The target is a JAB domain-containing protein from Bdellovibrionales, and the sequence used here may represent just one of its domains.

Target sequence: MSTAVCLSNSQLSFKYFQKYIKNDVEEVWVVALNSHKNPLKTQCIFKGTVDCCILHPRDIFRFAYKENASGIIIAHNHPSQYPQPSKEDVLITKKLKKASYFLNLPLIDHIIISATTYFSFADNGWPKNYSSSSSIKIGL

Starting binder, a minibinder of 85 residues: NSPLERAFRGPDGRDRPTPEQERLLRRLQFSLRERAAAGGDEARRDRHINLLFDTLLELTQTMEGNQPARDRILAEVLAEYRALQ

Predicted structure:
Amino acid sequence: MSTAVCLSNSQLSFKYFQKYIKNDVEEVWVVALNSHKNPLKTQCIFKGTVDCCILHPRDIFRFAYKENASGIIIAHNHPSQYPQPSKEDVLITKKLKKASYFLNLPLIDHIIISATTYFSFADNGWPKNYSSSSSIKIGL
Amino acid sequence: NSPLERAFRGPDGRDRPTPEQERLLRRLQFSLRERAAAGGDEARRDRHINLLFDTLLELTQTMEGNQPARDRILAEVLAEYRALQ
Repeated sequence: MSTAVCLSNSQLSFKYFQKYIKNDVEEVWVVALNSHKNPLKTQCIFKGTVDCCILHPRDIFRFAYKENASGIIIAHNHPSQYPQPSKEDVLITKKLKKASYFLNLPLIDHIIISATTYFSFADNGWPKNYSSSSSIKIGL
Repeated sequence: NSPLERAFRGPDGRDRPTPEQERLLRRLQFSLRERAAAGGDEARRDRHINLLFDTLLELTQTMEGNQPARDRILAEVLAEYRALQ
């Protein structure tokens, strides 16, 4: 009997989240992972249109810390079933990736799911502007 | 000195918080104490957990370039947060 699940790539993550995400409303789900990328707990954090003013990093990271996560994957669906990220998806992804850096809790992937396809930020490249070096003033 | 101030300063005491960082450290400690005091009051627990994580994110952003101090703070806060859950 094998109960171990390892979310080592975006295809595996897609299949994992398909059993949680339904096609009737936009939902945001988070999985807390151990250091072997095995799920510890999976939770719906938000229901409704993704909006960077409403979906806040603290909601995701308080969950992740509560579950003693070594990393997280975030997934959501689009009502259109077109998996390309919206501008709001890009903005929230920038915000979450930055927060993950400062809180030292890796955001391993953010995937956008339709019924048959998905988009992975990890596979396609993370949005720019998490640079810590944009205009560094060095105090030595 | 609070445990968080000691964690910030490190074993040698070399890392000195700025006045802004001192304020944030006090707010972190306050949020942990208030979370502990909340008991079964879910709304109060949630308020102070939110304050904790908002403050933690704010503090760690001021600590870019000092990863060892950031890591000590995260370790201390995480240990206390888990103990309260």

The site on the target has two parts. One helical stretch carries Pro57, Arg58, Phe61, Arg62, Tyr65 and Lys66, with Asn68 in the loop beyond. Another carries Ala99, Tyr101, Phe102 and Leu103, followed by Asn104 in a loop. The binder meets this surface with its third and fourth helices and the loop between them.

All structures, and all judgments of whether a change strengthens or weakens binding, come from computation rather than measurement. Each mutant is made from the best binder so far, called the reference, and compared with it. The starting binder is the first reference.

The first mutant combines F53A and D54N in helix 3. Phe53 lies against the target's Arg58, Arg62 and Tyr65, while Asp54 forms a salt bridge with Arg58. The mutant complex is likely to be far looser than the reference complex. No reliable binding pose emerges. Alanine removes a broad ring and asparagine removes a negative charge, and either loss could be responsible.

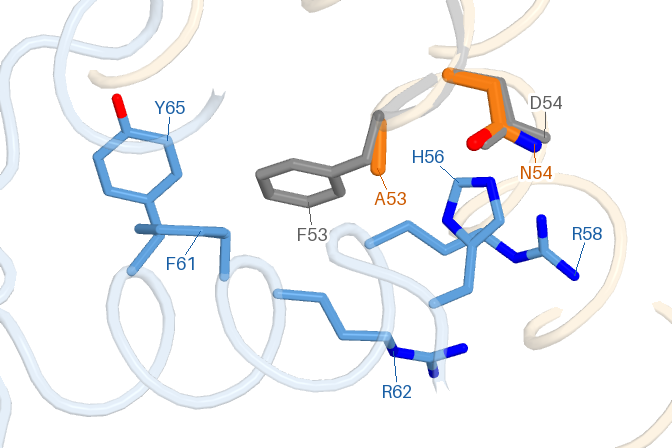
F53A and D54N on the reference pose near target Arg58, Arg62 and Tyr65, with old side chains gray, new ones orange and target residues blue. Here and below, any dashes link polar atoms that lie close in one sampled model; only those that persist from model to model count as bonds in the text.

In the D46W, L56M mutant, both changes again fall in helix 3. Asp46 pairs with the target's Arg62, and Leu56 rests on its Leu103. Set against the reference, this mutant is predicted to bind far less well. Its position on the target is uncertain. Tryptophan cannot replace a salt bridge, and flexible methionine may fit less snugly than leucine.

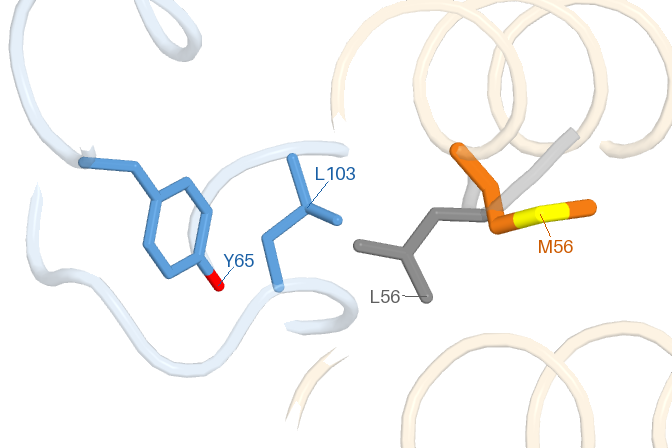
L56M beside target Tyr65 and Leu103.

R70S alters a helix 4 arginine that hydrogen-bonds to the backbone of target Tyr101 and leans on Asn104. It comes with Q85S, at a terminal residue that only grazes target Lys66. The pair is predicted to underperform the reference. Ser85 keeps that faint contact, while Ser70 just brushes target Phe102. Serine is probably too short to do the arginine's work.

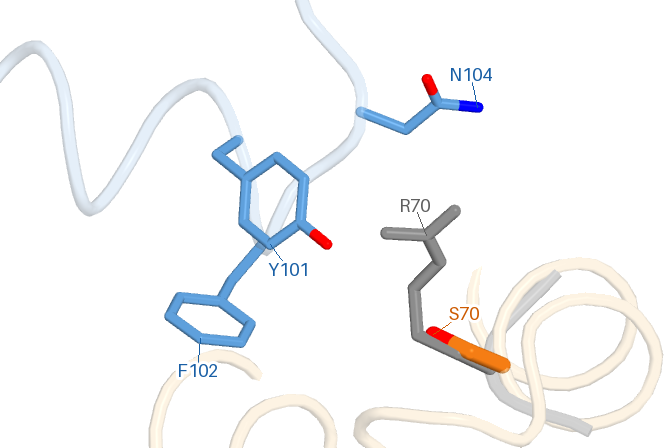
R70S near target Tyr101, Phe102 and Asn104.

The substitutions N50I and R82A affect one helix each. Asn50 touches target Arg58 and hydrogen-bonds to Arg62, and Arg82 hydrogen-bonds to target Asn68. If the binder acquires both, the complex is expected to be much less stable. The model cannot place it with confidence. Neither new side chain can form hydrogen bonds, which may explain the loss.

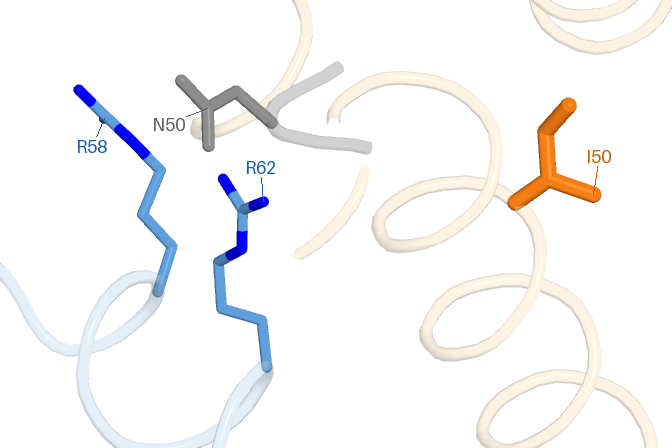
N50I on the reference pose, with target Arg58 and Arg62.

E64A changes a loop residue that touches target Phe102 and hydrogen-bonds to Ser132, and L78V changes a helix 4 leucine lying on target Tyr65. Given these substitutions, predicted binding drops sharply. No dependable pose remains. Both side chains become shorter and may no longer reach their partners.

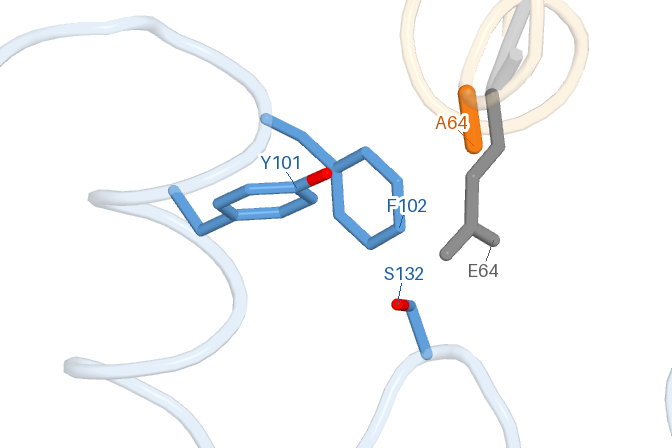
E64A on the reference pose, with target Tyr101, Phe102 and Ser132.

Another mutant carries F53P, Q61M and E64D. Phe53 covers the target's Arg58, Arg62 and Tyr65, while Gln61 and Glu64 both touch its Phe102. This complex is likely looser than that of the reference. Pro53 meets target Arg58, Phe61 and Arg62 but not Tyr65. Met61 adds a contact with target Lys98, and Asp64 hydrogen-bonds to Tyr101 in place of Ser132. Elsewhere a few contacts form, but the binder's Arg70 lets go of target Tyr101 and Asn104. That loss may contribute, as may the strain proline usually puts on a helix.

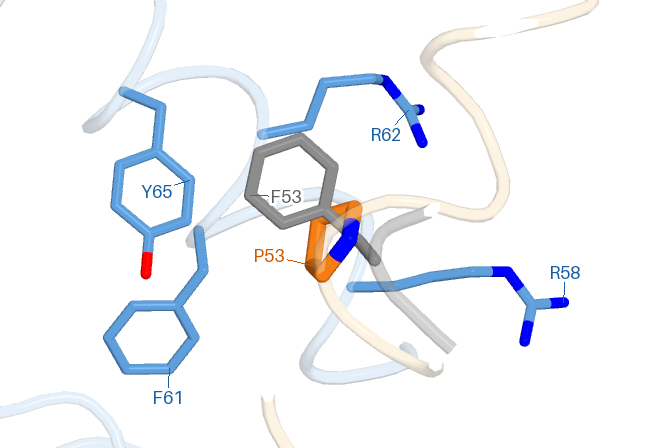
F53P among target Arg58, Phe61, Arg62 and Tyr65.

F53W, D54M and R82K together alter the ring lying on the target's arginines and Tyr65, the salt bridge to its Arg58, and the hydrogen bond to its Asn68. Compared with the reference, the mutant's computed binding is far inferior. It finds no convincing pose. Two of the changes preserve chemical class, so the lost charge at 54 is a natural suspect, although tryptophan may also be too large.

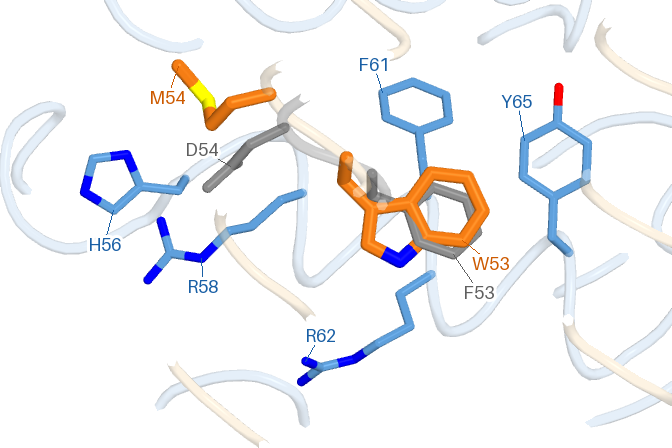
F53W and D54M beside target Arg58, Phe61, Arg62 and Tyr65.

E64D is next paired with L74I. Glu64 contacts target Phe102 and Ser132, and Leu74, in helix 4, sits against target Leu103. In the prediction, this mutant falls below the reference. Asp64 keeps Phe102 and bonds to Tyr101, and Ile74 still touches Leu103. However, the binder's Arg70 loses its hold on target Tyr101 and Asn104, and its Tyr81 loses a hydrogen bond to the backbone of target Arg62. Even conservative changes seem able to unsettle helix 4.

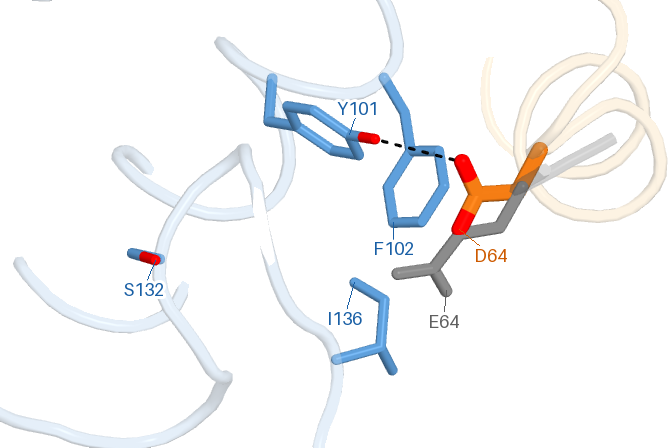
E64D near target Tyr101, Phe102 and Ser132.

L57E replaces a helix 3 leucine that contacts target Ala99 and Leu103, and D71L replaces a helix 4 aspartate at the fringe of target Asn104. With both in place, the complex is expected to be much less stable. No trustworthy pose is obtained. A plausible cause is the cost of burying glutamate's charge against nonpolar side chains.

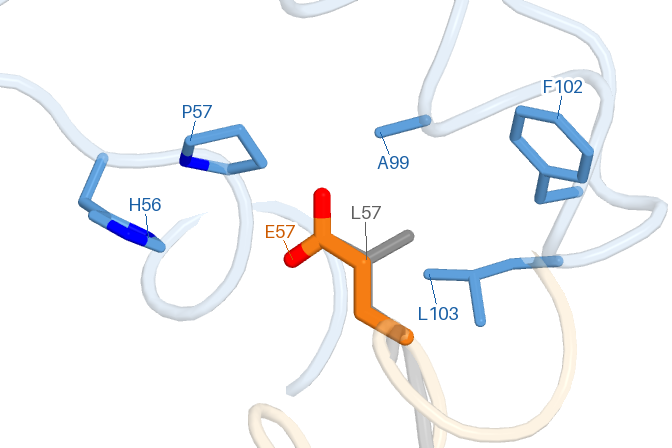
L57E on the reference pose, with target Pro57, Ala99, Phe102 and Leu103.

The F53R, L74Y mutant changes the ring that lies on target Arg58, Arg62 and Tyr65 and the leucine that meets target Leu103. Its predicted binding falls steeply. The model settles on no clear arrangement. Arg53 would bring positive charge close to the target's arginines, and Tyr74 may crowd its neighbors.

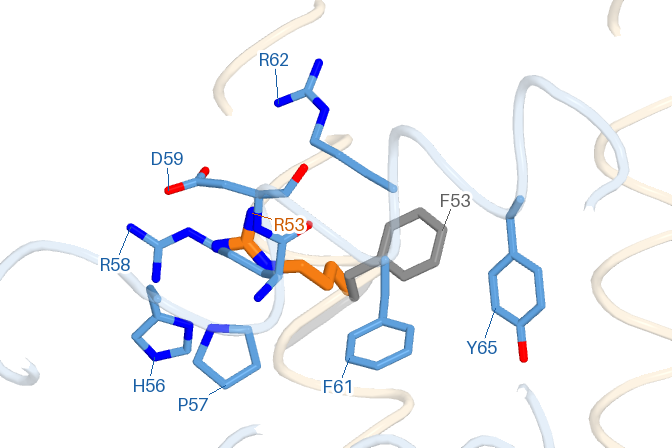
F53R on the reference pose, with target Arg58, Phe61, Arg62 and Tyr65.

L74Y also appears with D46S and Q67N. Here Leu74 touches target Leu103, Asp46 pairs with target Arg62, and Gln67, in helix 4, skims target Tyr101. The resulting complex is likely far looser than the reference complex. Again there is no secure pose. The missing salt bridge and the bulk at 74 are both credible causes.

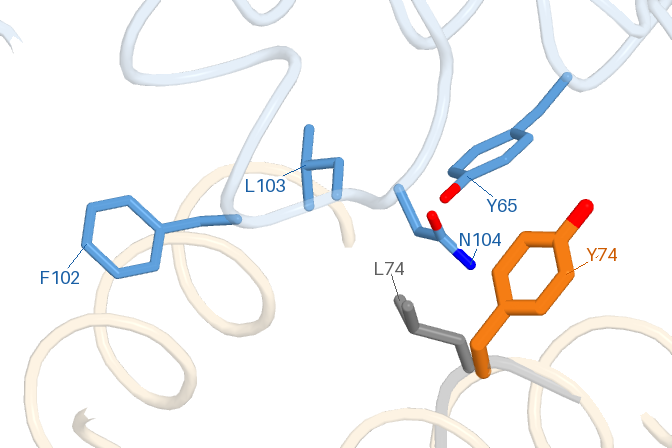
L74Y on the reference pose, with target Tyr65, Phe102, Leu103 and Asn104.

N50S, L74Q and R82Q change residues whose target partners are, respectively, Arg58 and Arg62, Leu103, and Asn68. Next to the reference, this mutant is predicted to be a much poorer binder. Its placement is unresolved. Glutamine puts a polar amide into a hydrophobic contact at 74, and the shorter side chains at 50 and 82 may miss their hydrogen bonds.

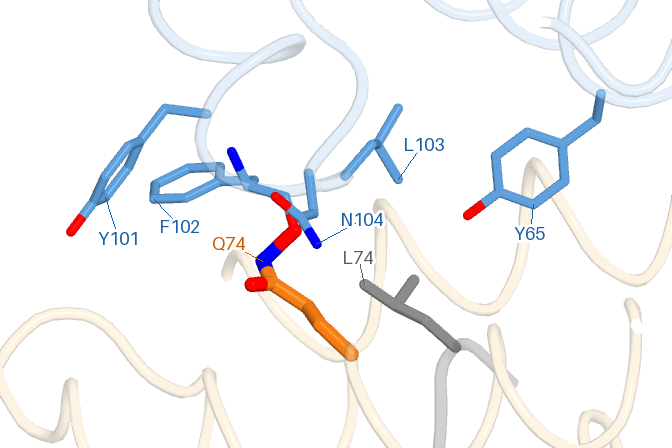
L74Q near target Tyr65, Phe102 and Leu103.

The set N50Y, D54W and L78D alters two polar residues that engage target Arg58 and Arg62, along with the leucine on target Tyr65. It is computed to underperform the reference by a wide margin. No well-defined complex results. Large rings replace small polar partners of the arginines while a charge enters a nonpolar contact, and any of these could be disruptive.

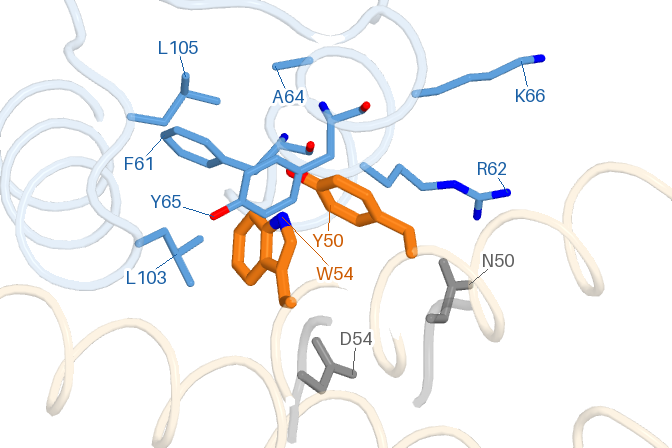
N50Y and D54W on the reference pose, with target Phe61, Arg62, Tyr65 and Lys66.

E64Q neutralizes the loop residue that touches target Phe102 and Ser132, and L74F changes the partner of target Leu103. Assuming both substitutions, the modelled complex is far less stable. The pose is again unreliable. The charge at 64 may matter, but the result also fits the idea that position 74 has little room for a ring.

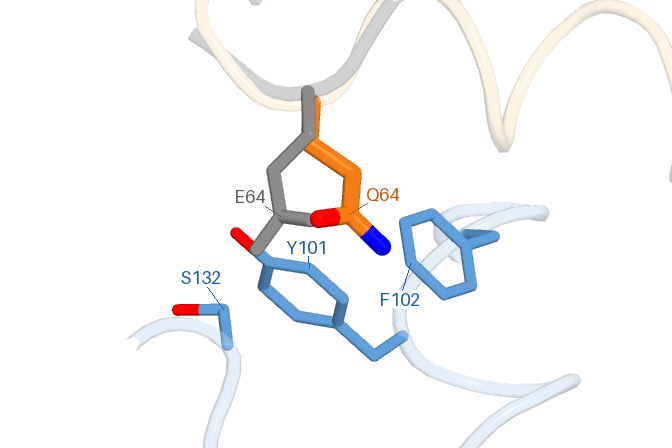
E64Q on the reference pose, with target Tyr101, Phe102 and Ser132.

A further mutant combines L56I, D71E and R82W. Leu56 rests on target Leu103, Asp71 lightly touches target Asn104, and Arg82 hydrogen-bonds to target Asn68. Predicted binding drops a long way. The binder cannot be positioned with any certainty. Tryptophan is the most drastic change and may suit the polar Asn68 poorly, though the milder two cannot be cleared.

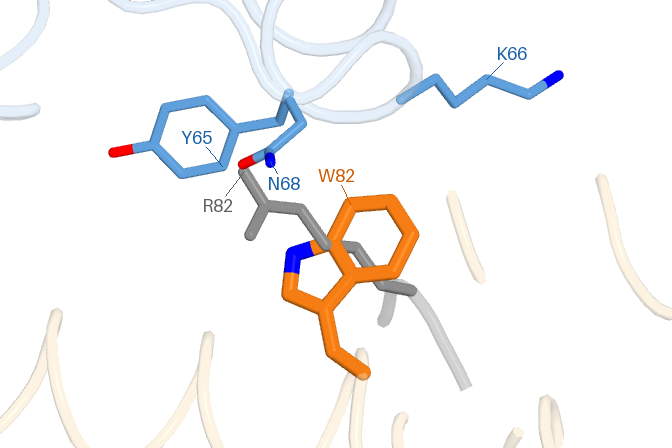
R82W beside target Tyr65, Lys66 and Asn68.

L57Y and T60V, both in helix 3, are introduced with E76S in helix 4. Leu57 contacts target Ala99 and Leu103, Thr60 lies on target Phe102, and Glu76 has no lasting contact with the target. The mutant complex is likely tighter than the reference complex, so this mutant becomes the reference and all three substitutions are carried forward.

Tyr57 now spans target Arg58 and Leu103, Val60 stays on Phe102, and Ser76 remains out of contact. The binder also shifts. Its Asp46 and Ile49 move from target Arg62 to Lys66, and its Asn50 packs against Arg62 instead of Arg58. Tyrosine's ring probably suits a spot between an arginine and a leucine, and valine offers Phe102 a methyl group where threonine had a hydroxyl. The gain cannot be assigned to any one substitution.

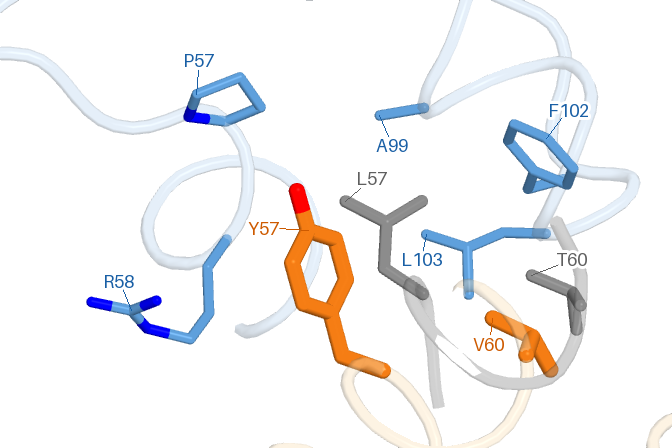
L57Y and T60V among target Pro57, Arg58, Ala99, Phe102 and Leu103.

From this reference, V60T restores the threonine, together with R70V and A83R in helix 4. Val60 touches target Phe102, Arg70 now hydrogen-bonds to target Tyr101 and lies on Phe102, and Ala83 makes no consistent contact. The mutant's computed binding is far inferior to that of the reference. No credible pose survives. Valine, like serine earlier, lacks arginine's reach at 70, and the returning hydroxyl at 60 may add to the cost.

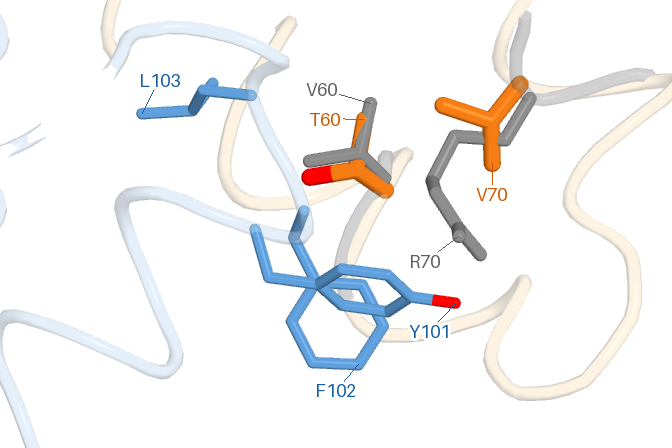
R70V and V60T on the reference pose, with target Tyr101, Phe102 and Leu103.

E64D is now combined with D71A. In the current reference, Glu64 touches target Phe102 and Asp71 hydrogen-bonds to target Asn104. The pair is predicted to outperform the reference, and both substitutions are kept in a new reference.

Asp64 stays on Phe102, while Ala71 has no regular target contact. The binder's Gln61 regains Phe102, and its Arg70 gains both packing against Tyr101 and a hydrogen bond to the backbone of Phe102. Removing the neighboring negative charge may free Arg70 to engage the target. E64D appeared earlier in two mutants predicted to bind less well, so its effect seems to depend on the pose or on the accompanying changes.

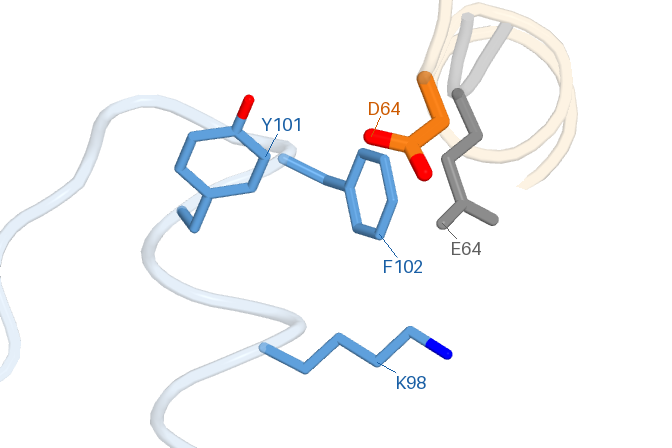
E64D near target Lys98, Tyr101 and Phe102.

S31A in helix 2 and P68V in helix 4 change residues with no persistent target contact, and L74I changes the partner of target Leu103. If the binder acquires all three, the complex is expected to be much less stable. Ala31 and Val68 stay clear of the target, and Ile74 keeps its contact. The binder's Leu52 and Leu78 replace Leu56 on target Tyr65, and its Arg70 loses Tyr101, as in the earlier mutant with L74I. Isoleucine's branching near the backbone, or the loss of proline, may reposition helix 4, though the contacts do not fully explain so large a drop.

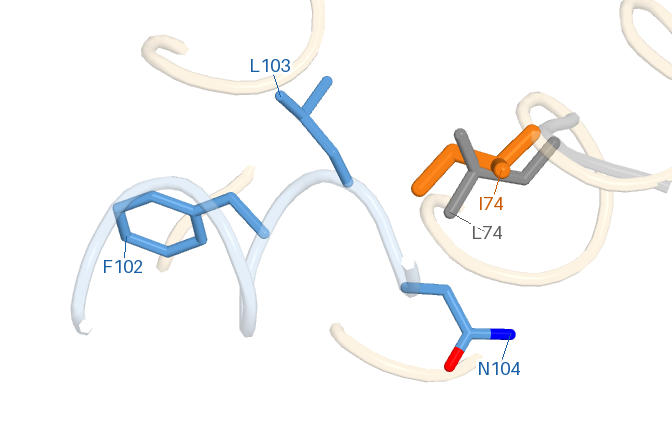
L74I beside target Phe102, Leu103 and Asn104.

The best design overall therefore carries L57Y, T60V, E64D, D71A and E76S. Its interface is modelled with confidence, and it is predicted to bind far better than the starting binder.

Final sequence: NSPLERAFRGPDGRDRPTPEQERLLRRLQFSLRERAAAGGDEARRDRHINLLFDTLYELVQTMDGNQPARARILASVLAEYRALQ

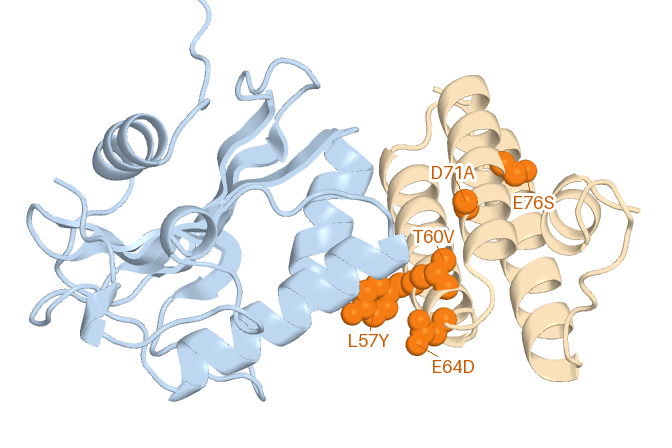
The whole final complex, with the target pale blue, the binder pale orange and side chains that differ from the start shown as orange spheres.

The predictions favor a binder with a hydrophobic center and polar edges, although the substitutions were made in groups and each position's role is an inference. At the center, Phe53 covers the target's Arg58, Phe61, Arg62, Tyr65 and Leu103, and Tyr57 spans its Arg58, Ala99 and Leu103. Leucine at 74 suits target Leu103, valine at 60 suits Phe102, and the binder's Leu56 and Tyr81 lie against Tyr65.

Along the target's basic edge, the predictions favor acidic and small polar side chains. Asp46 pairs with target Lys66, Asp54 pairs with Arg62, and Asn50 touches both. At the other edge, the binder's Gln61 and Asp64 lie on target Phe102 and its Gln67 hydrogen-bonds to Tyr101. The long side chain of Arg70 holds both aromatic residues, with a small neutral residue beside it at 71.

The changes to avoid, judging by these predictions, are removing the acids at 46 and 54, shortening Arg70, placing charge at 53 or 57, and replacing Phe53 or Leu74, even with a close chemical relative.